Mutations in a nanobody designed against a molybdopterin synthase sulfur carrier subunit

The binder covers a surface of strands and adjoining loops on the molybdopterin synthase sulfur carrier subunit from unclassified Euryarchaeota. All structures and binding effects are computational predictions rather than experimental measurements.

Target sequence: MRVTVRLMGPYKRAAGIDGDVALDVREPTLGGVLEALAERFPEAGRKLRRSRGKIDPAVWVVLNDAVLRGATPAHAVKDGDRIAFVPIVGGGLR

Starting nanobody (VHH): QVQLVETGGGLVQPGGSLRLSCTASGFTFSSSLMTWYRQAPGKQRELVAVISGRDGLTNYTDSVRGRFTISRDNTKNMVYLQMNSLKPEDTAVYYCNVLWSTSWGQGTQVTVSS

Backbone model:
């Protein structure tokens, strides 16, 4: 399935991109999105994750227009979804 | 089509304050994640502040945290940026937008100089 991802701040800089990126995702979950992202942009993927595949608590995960509270890798994702990773703690938005 | 009009910029001395306003139309404002960006000369446009539509959650880049406040009025389709304790490094054209839009307004110039 295919999703659109927006990286911001340090994640955008780590990926070296200036716009949104389309990703082909095997597993229809946020974890699958993170794996696809790490394959294409290893440094950005590493920065978005903490231990054991958990999402960095210093980031908002925005699925379409909704901020996901307590987002986990198991959270379901559909074909055509748009996911933004917005830093939420100091230093992140730059 | 998305339309954004930024106002409230100006010339101010260091330590001063400005309040930016953004009028938005052409999309469902009340559920949209709204943003402020800035672009300094010779630099890429960067995200400054964000406010969600549902929960009113806010976040800021480090360099403005504690000095800038983003807010919104869903009844008027407006977003605001209150800028206090302004510094020369805040000098930029400021833009608002909705998260997924590729359309931009003209922006509003903020200049902080003694």

Numbering is sequential along each chain and follows no antibody scheme. Mutations are always in the binder, and target residues are marked as such. Each round is compared with the parent sequence, the best design up to that point.

1. Predicted binding after L33Y is far worse than that of the parent sequence. L33, in CDR1, packs against target W60, whereas the tyrosine variant cannot be placed on the target with confidence. A larger ring with a polar hydroxyl may not fit where leucine does. The mutation is dropped.

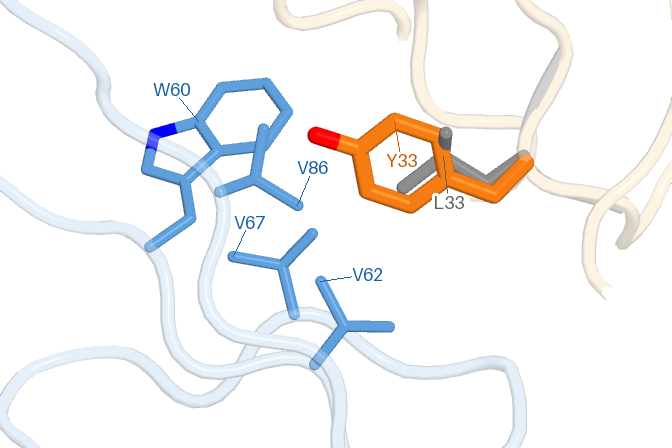
L33Y laid onto the parent pose near target W60, V62, V67 and V86, with the old side chain gray, the new one orange and target residues blue. Each close-up shows one of several predicted models, with close polar atoms joined by dashes; the description keeps to bonds found in a majority of the models.

2. W100Q, set against the parent sequence, is computed to bind far worse. W100 in CDR3 lies against target R6, R82, I83 and A84 and hydrogen-bonds to the backbone of target N64. No reliable complex emerges with glutamine, which probably cannot replace the broad indole surface beside the arginine side chains. W100 stays.

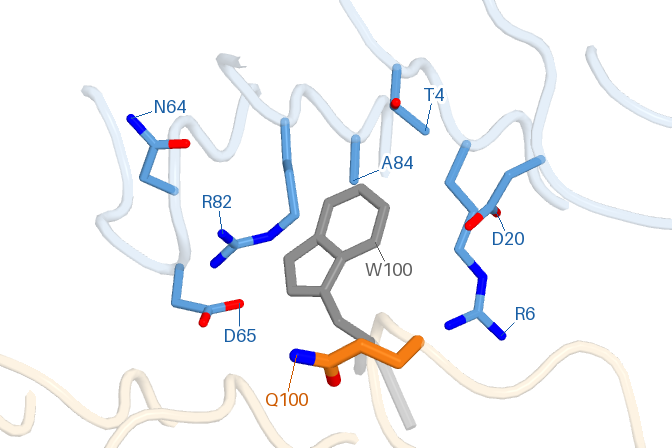
W100Q with target R6, N64, R82 and A84.

3. Introducing S31D/D55N brings a predicted decline in binding. S31 in CDR1 only grazes target D65, while D55 in CDR2 forms a salt bridge with target R69. The variant's placement is uncertain. It may put an acid near another acid, and it neutralizes the bridging residue, but neither effect is isolated. Both mutations are dropped.

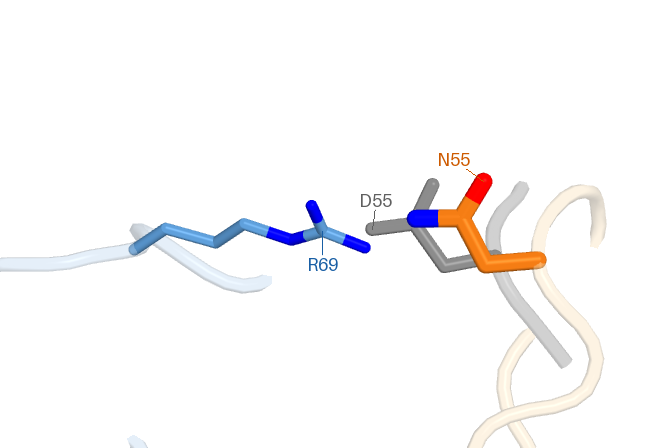
D55N laid onto the parent pose beside target R69.

4. Variant T58A shows a large gain in predicted affinity. This CDR2 position only brushes target W60 as threonine, and target W60 and I88 as alanine, so its own contacts explain little. Elsewhere, S31 and R54 gain hydrogen bonds to the backbone of target V67, and L33 reaches target V86. The D55 salt bridge and the W100 bond to target N64 are lost. The smaller side chain may let the loops settle differently. T58A enters the parent sequence.

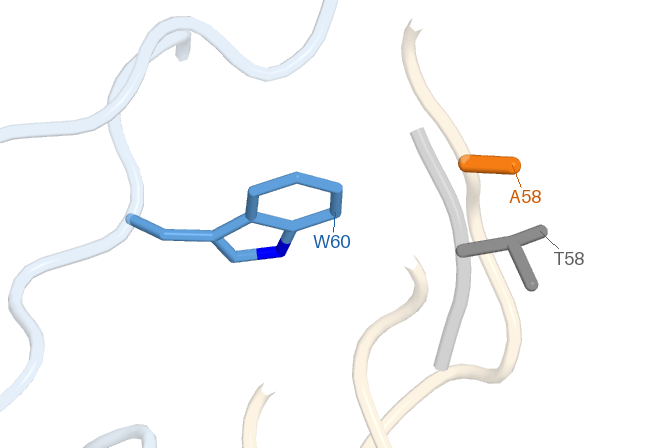
T58A with target W60.

5. After V50I/D55S/L57D, modelled binding is far worse than the parent's. In CDR2, I50 still contacts target W60 but exchanges target L93 for V86, and S55 loses the aspartate's hydrogen bond to target W60. D57 trades packing on target W60 and I88 for a salt bridge with target R69. The binder shifts, and CDR1 loses its backbone bonds to target D65 and V67. The new ion pair apparently does not compensate, and the set is discarded.

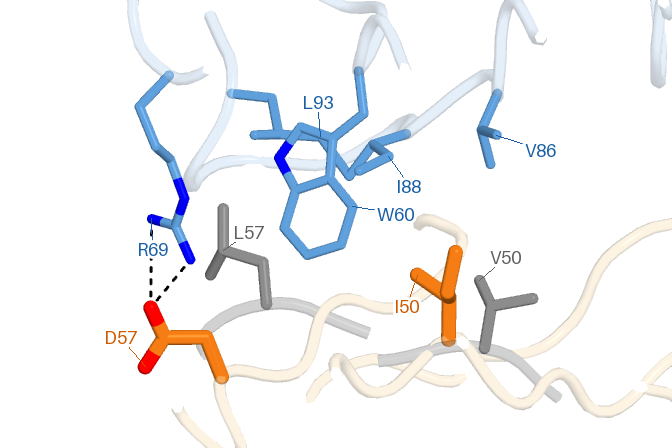
V50I/L57D with target W60, R69, V86, I88 and L93.

6. For R54F/L57V, the prediction relative to the parent is weaker binding. In CDR2, R54 packs on target V67 and bonds to its backbone, but sits near the like charge of target R69. F54 packs against both, with neither the bond nor the repulsion. V57 keeps target W60 but no longer reaches target I88, and D55 loses its bond to target W60. The cost cannot be assigned to either mutation, and the pair is dropped.

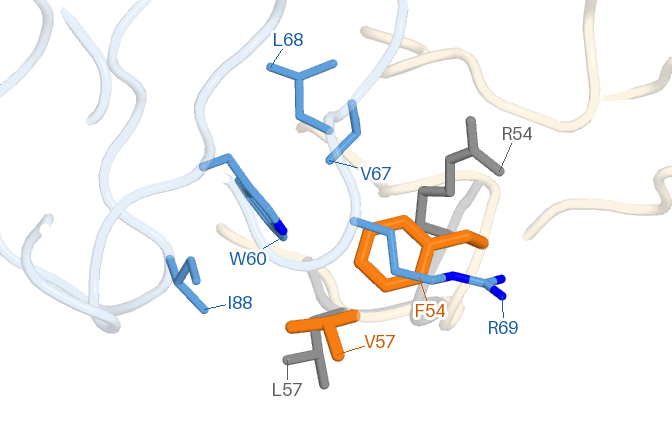
R54F/L57V with target W60, V67, R69 and I88.

7. With S32K/V98Y comes a steep decline in expected binding. S32 in CDR1 lightly touches target D65 and V67, whereas K32 forms a salt bridge with target D65. In CDR3, Y98 loses the packing that valine makes on that same aspartate. The binder moves, breaking the backbone bonds from S31 and L33 to target V67 and D65. Larger side chains may crowd this loop despite the favorable charge. The parent is retained.

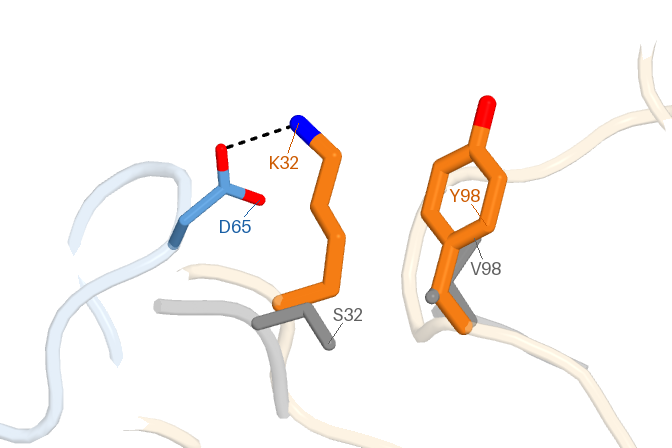
S32K/V98Y near target D65, with the old binder laid onto the new pose.

8. Variant S32T/L33I/R54S suffers a large loss in computed affinity. Neither T32 nor S54 keeps a steady target contact. I33 retains target V62 and V67 but loses leucine's contacts with target W60 and V86 and its backbone bond to target D65. S31 also loses its bond to target V67. The D55 salt bridge to target R69 returns, but the weakened hold on the D65–V67 loop probably matters more. None of these mutations is kept.

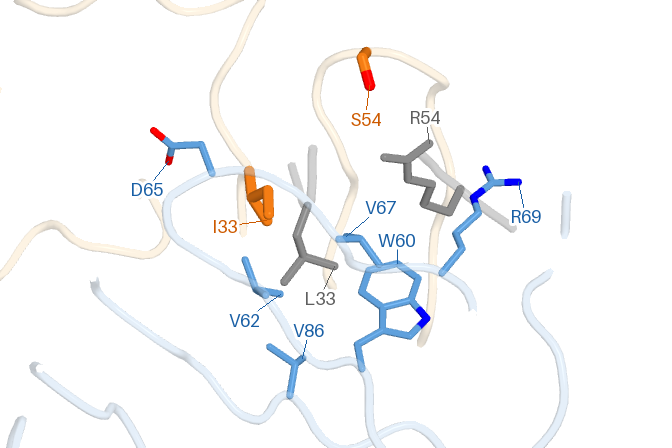
L33I/R54S with target W60, V62, D65, V67, R69 and V86.

9. Binding after S32T/G53P/R54F is predicted to be better than the parent's. T32 now packs on target D65. In CDR2, P53 packs on target V67, where glycine has no steady contact, and F54 lies against target V67 and R69 without arginine's like charge. Some contacts lapse, including L33 with target V86. Proline may also stiffen the loop. S32T and R54F each appear in a failing combination above, so their value may depend on context, and G53P is not tested alone. All three are carried forward.

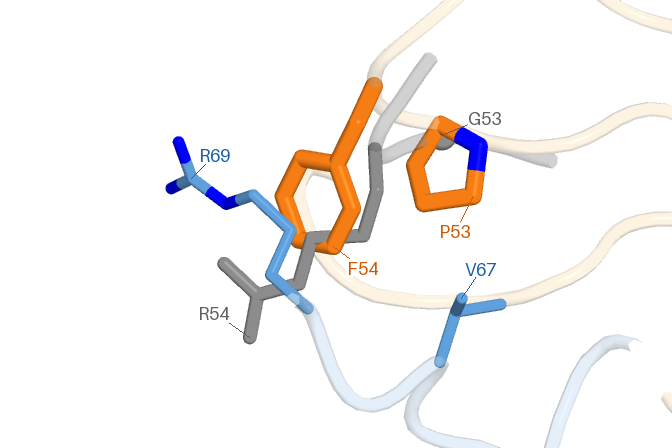
G53P/R54F with target V67 and R69.

10. Compared with the parent sequence, N59L is modelled as binding far worse. N59 in CDR2 hydrogen-bonds to the backbone of target P87 and packs on target I88 and L93. Leucine keeps that packing and adds target W60, but its side chain cannot form the bond. Even among hydrophobic neighbors, the target backbone seems to need a polar partner. N59 stays.

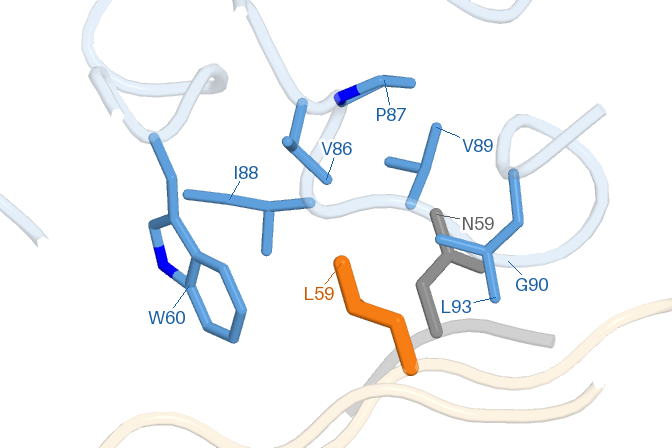
N59L with target W60, P87, I88 and L93.

11. Introducing S52N/L57K yields an improvement in predicted binding. Both CDR2 positions pack on target W60 before and after. K57 gives up leucine's contact with target I88, and V50 loses target W60. Lysine's aliphatic stem can lie against an indole, but the contacts do not explain the gain or show which mutation supplies it. Both join the parent sequence.

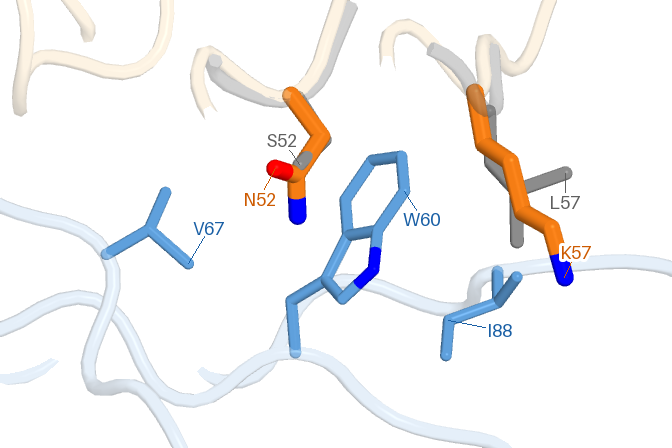
S52N/L57K with target W60, V67 and I88.

12. Variant P53I/A58P gives a large loss in modelled affinity. I53 lacks proline's packing on target V67, P58 lacks alanine's faint contacts with target W60 and I88, and the binder adopts a different pose. Removing one proline and adding another plausibly reshapes CDR2. The pair is dropped.

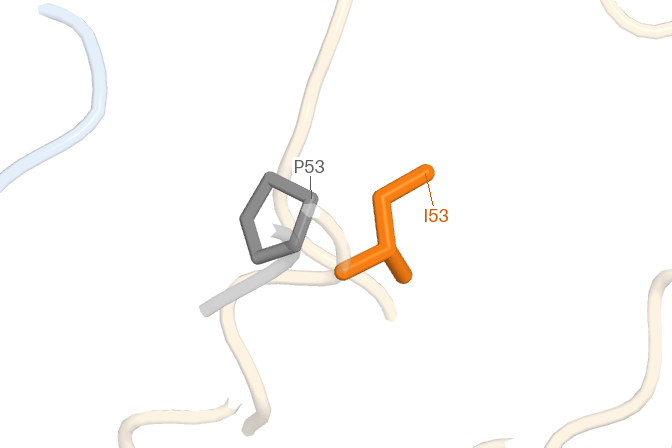
P53I with the old binder laid onto the new pose, and no target residue near enough to be drawn.

13. Expected binding after T32S/P53G/F54R is far worse than the parent's. This reversal of round 9 removes the packing of T32 on target D65 and of P53 on target V67. R54 regains its bond to the backbone of target V67 but again approaches target R69, and L33 loses its backbone bond to target D65. New contacts from L33 to target V86 and N52 to target V67 appear insufficient. T32, P53 and F54 are supported as a group and remain.

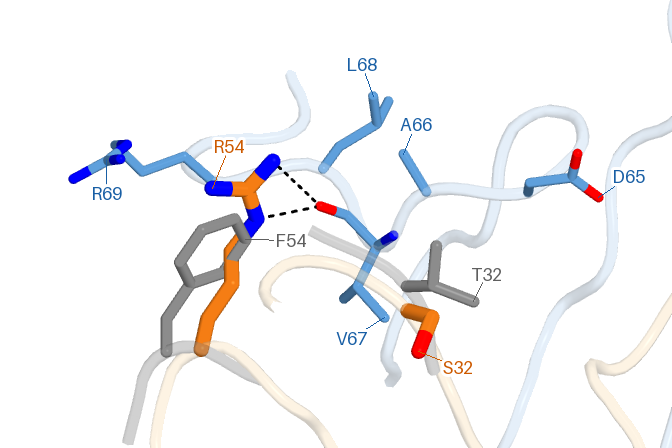
T32S/F54R with target D65, V67 and R69.

14. L33I, taken against the parent, is computed to bind worse. Like leucine, isoleucine packs on target W60, V62 and V67 and keeps the backbone bond to target D65, while W100 gains a backbone bond to target R82. The contacts do not account for the decline, although branching nearer the backbone may fit less well. L33 stays.

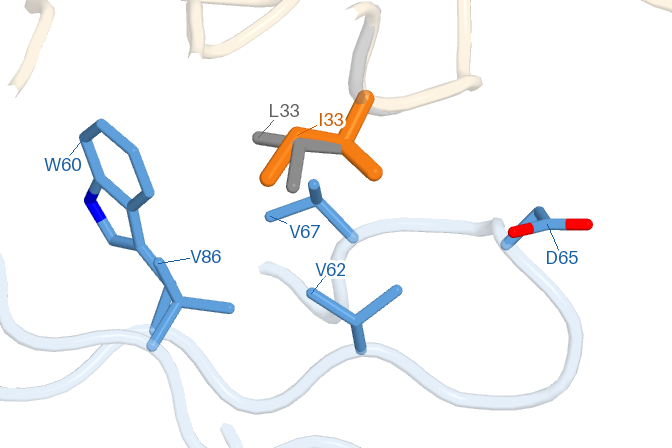
L33I with target W60, V62, D65 and V67.

15. Introducing L99K produces a sharp fall in predicted binding. This CDR3 position keeps its backbone hydrogen bonds to target R6 and D65, but its side chain moves from target V62 to M8. Lysine probably pays for bringing a charge into hydrophobic surroundings near target R6, despite small contact gains at L33 and W100. The mutation is dropped.

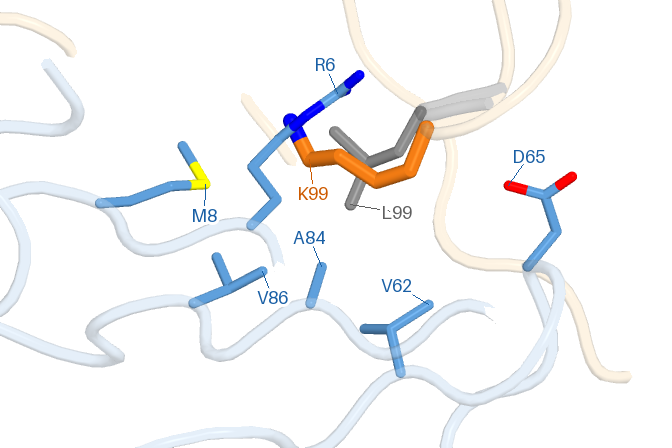
L99K with target R6, M8, V62 and D65.

16. Variant V98A/W100N shows a large loss in expected affinity. A98 still packs on target D65. N100 keeps the backbone bond to that residue but loses all of tryptophan's packing, which spans target T4, R6, D20, D65, R82, I83 and A84. A new bond from framework Y37 to target R6 does not rescue the variant. Given round 2, the missing indole is the likely main cause. Neither mutation is kept.

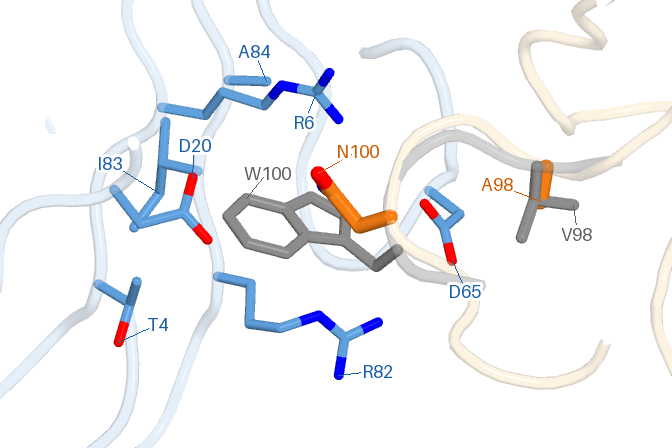
V98A/W100N with target T4, R6, D20, D65, R82, I83 and A84.

The best design overall is that of round 11, carrying S32T/S52N/G53P/R54F/L57K/T58A. It is predicted to bind far better than the starting nanobody, with a confidently modelled interface.

Final sequence: QVQLVETGGGLVQPGGSLRLSCTASGFTFSSTLMTWYRQAPGKQRELVAVINPFDGKANYTDSVRGRFTISRDNTKNMVYLQMNSLKPEDTAVYYCNVLWSTSWGQGTQVTVSS

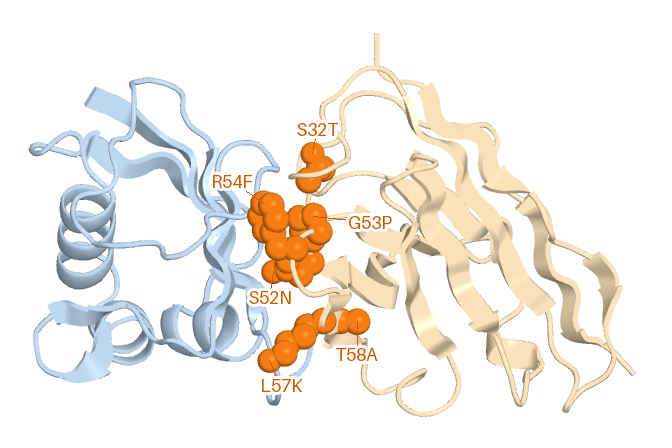
The final complex, with the target pale blue, the binder pale orange and side chains that differ from the start as orange spheres.

On this target, the predictions favor tryptophan at binder position 100, spread across target R6, R82 and their neighbors, and leucine at 99, against target V62. They favor leucine over isoleucine or tyrosine at 33, where target W60, V62 and V67 meet, and a hydrogen-bonding asparagine at 59 for the backbone of target P87. Alanine is preferred to threonine at 58, apparently for indirect reasons. T32, P53 and F54 are favored together along target D65, V67 and R69, as are N52 and K57 beside target W60.

The predictions disfavor smaller polar residues at 100, lysine at 99, leucine at 59, and most combinations that disturb the backbone hydrogen bonds from CDR1 to target D65 and V67. Every variant here that gains a salt bridge, always amid several mutations, loses predicted affinity, so close packing and backbone hydrogen bonding appear to be better guides than charge pairing.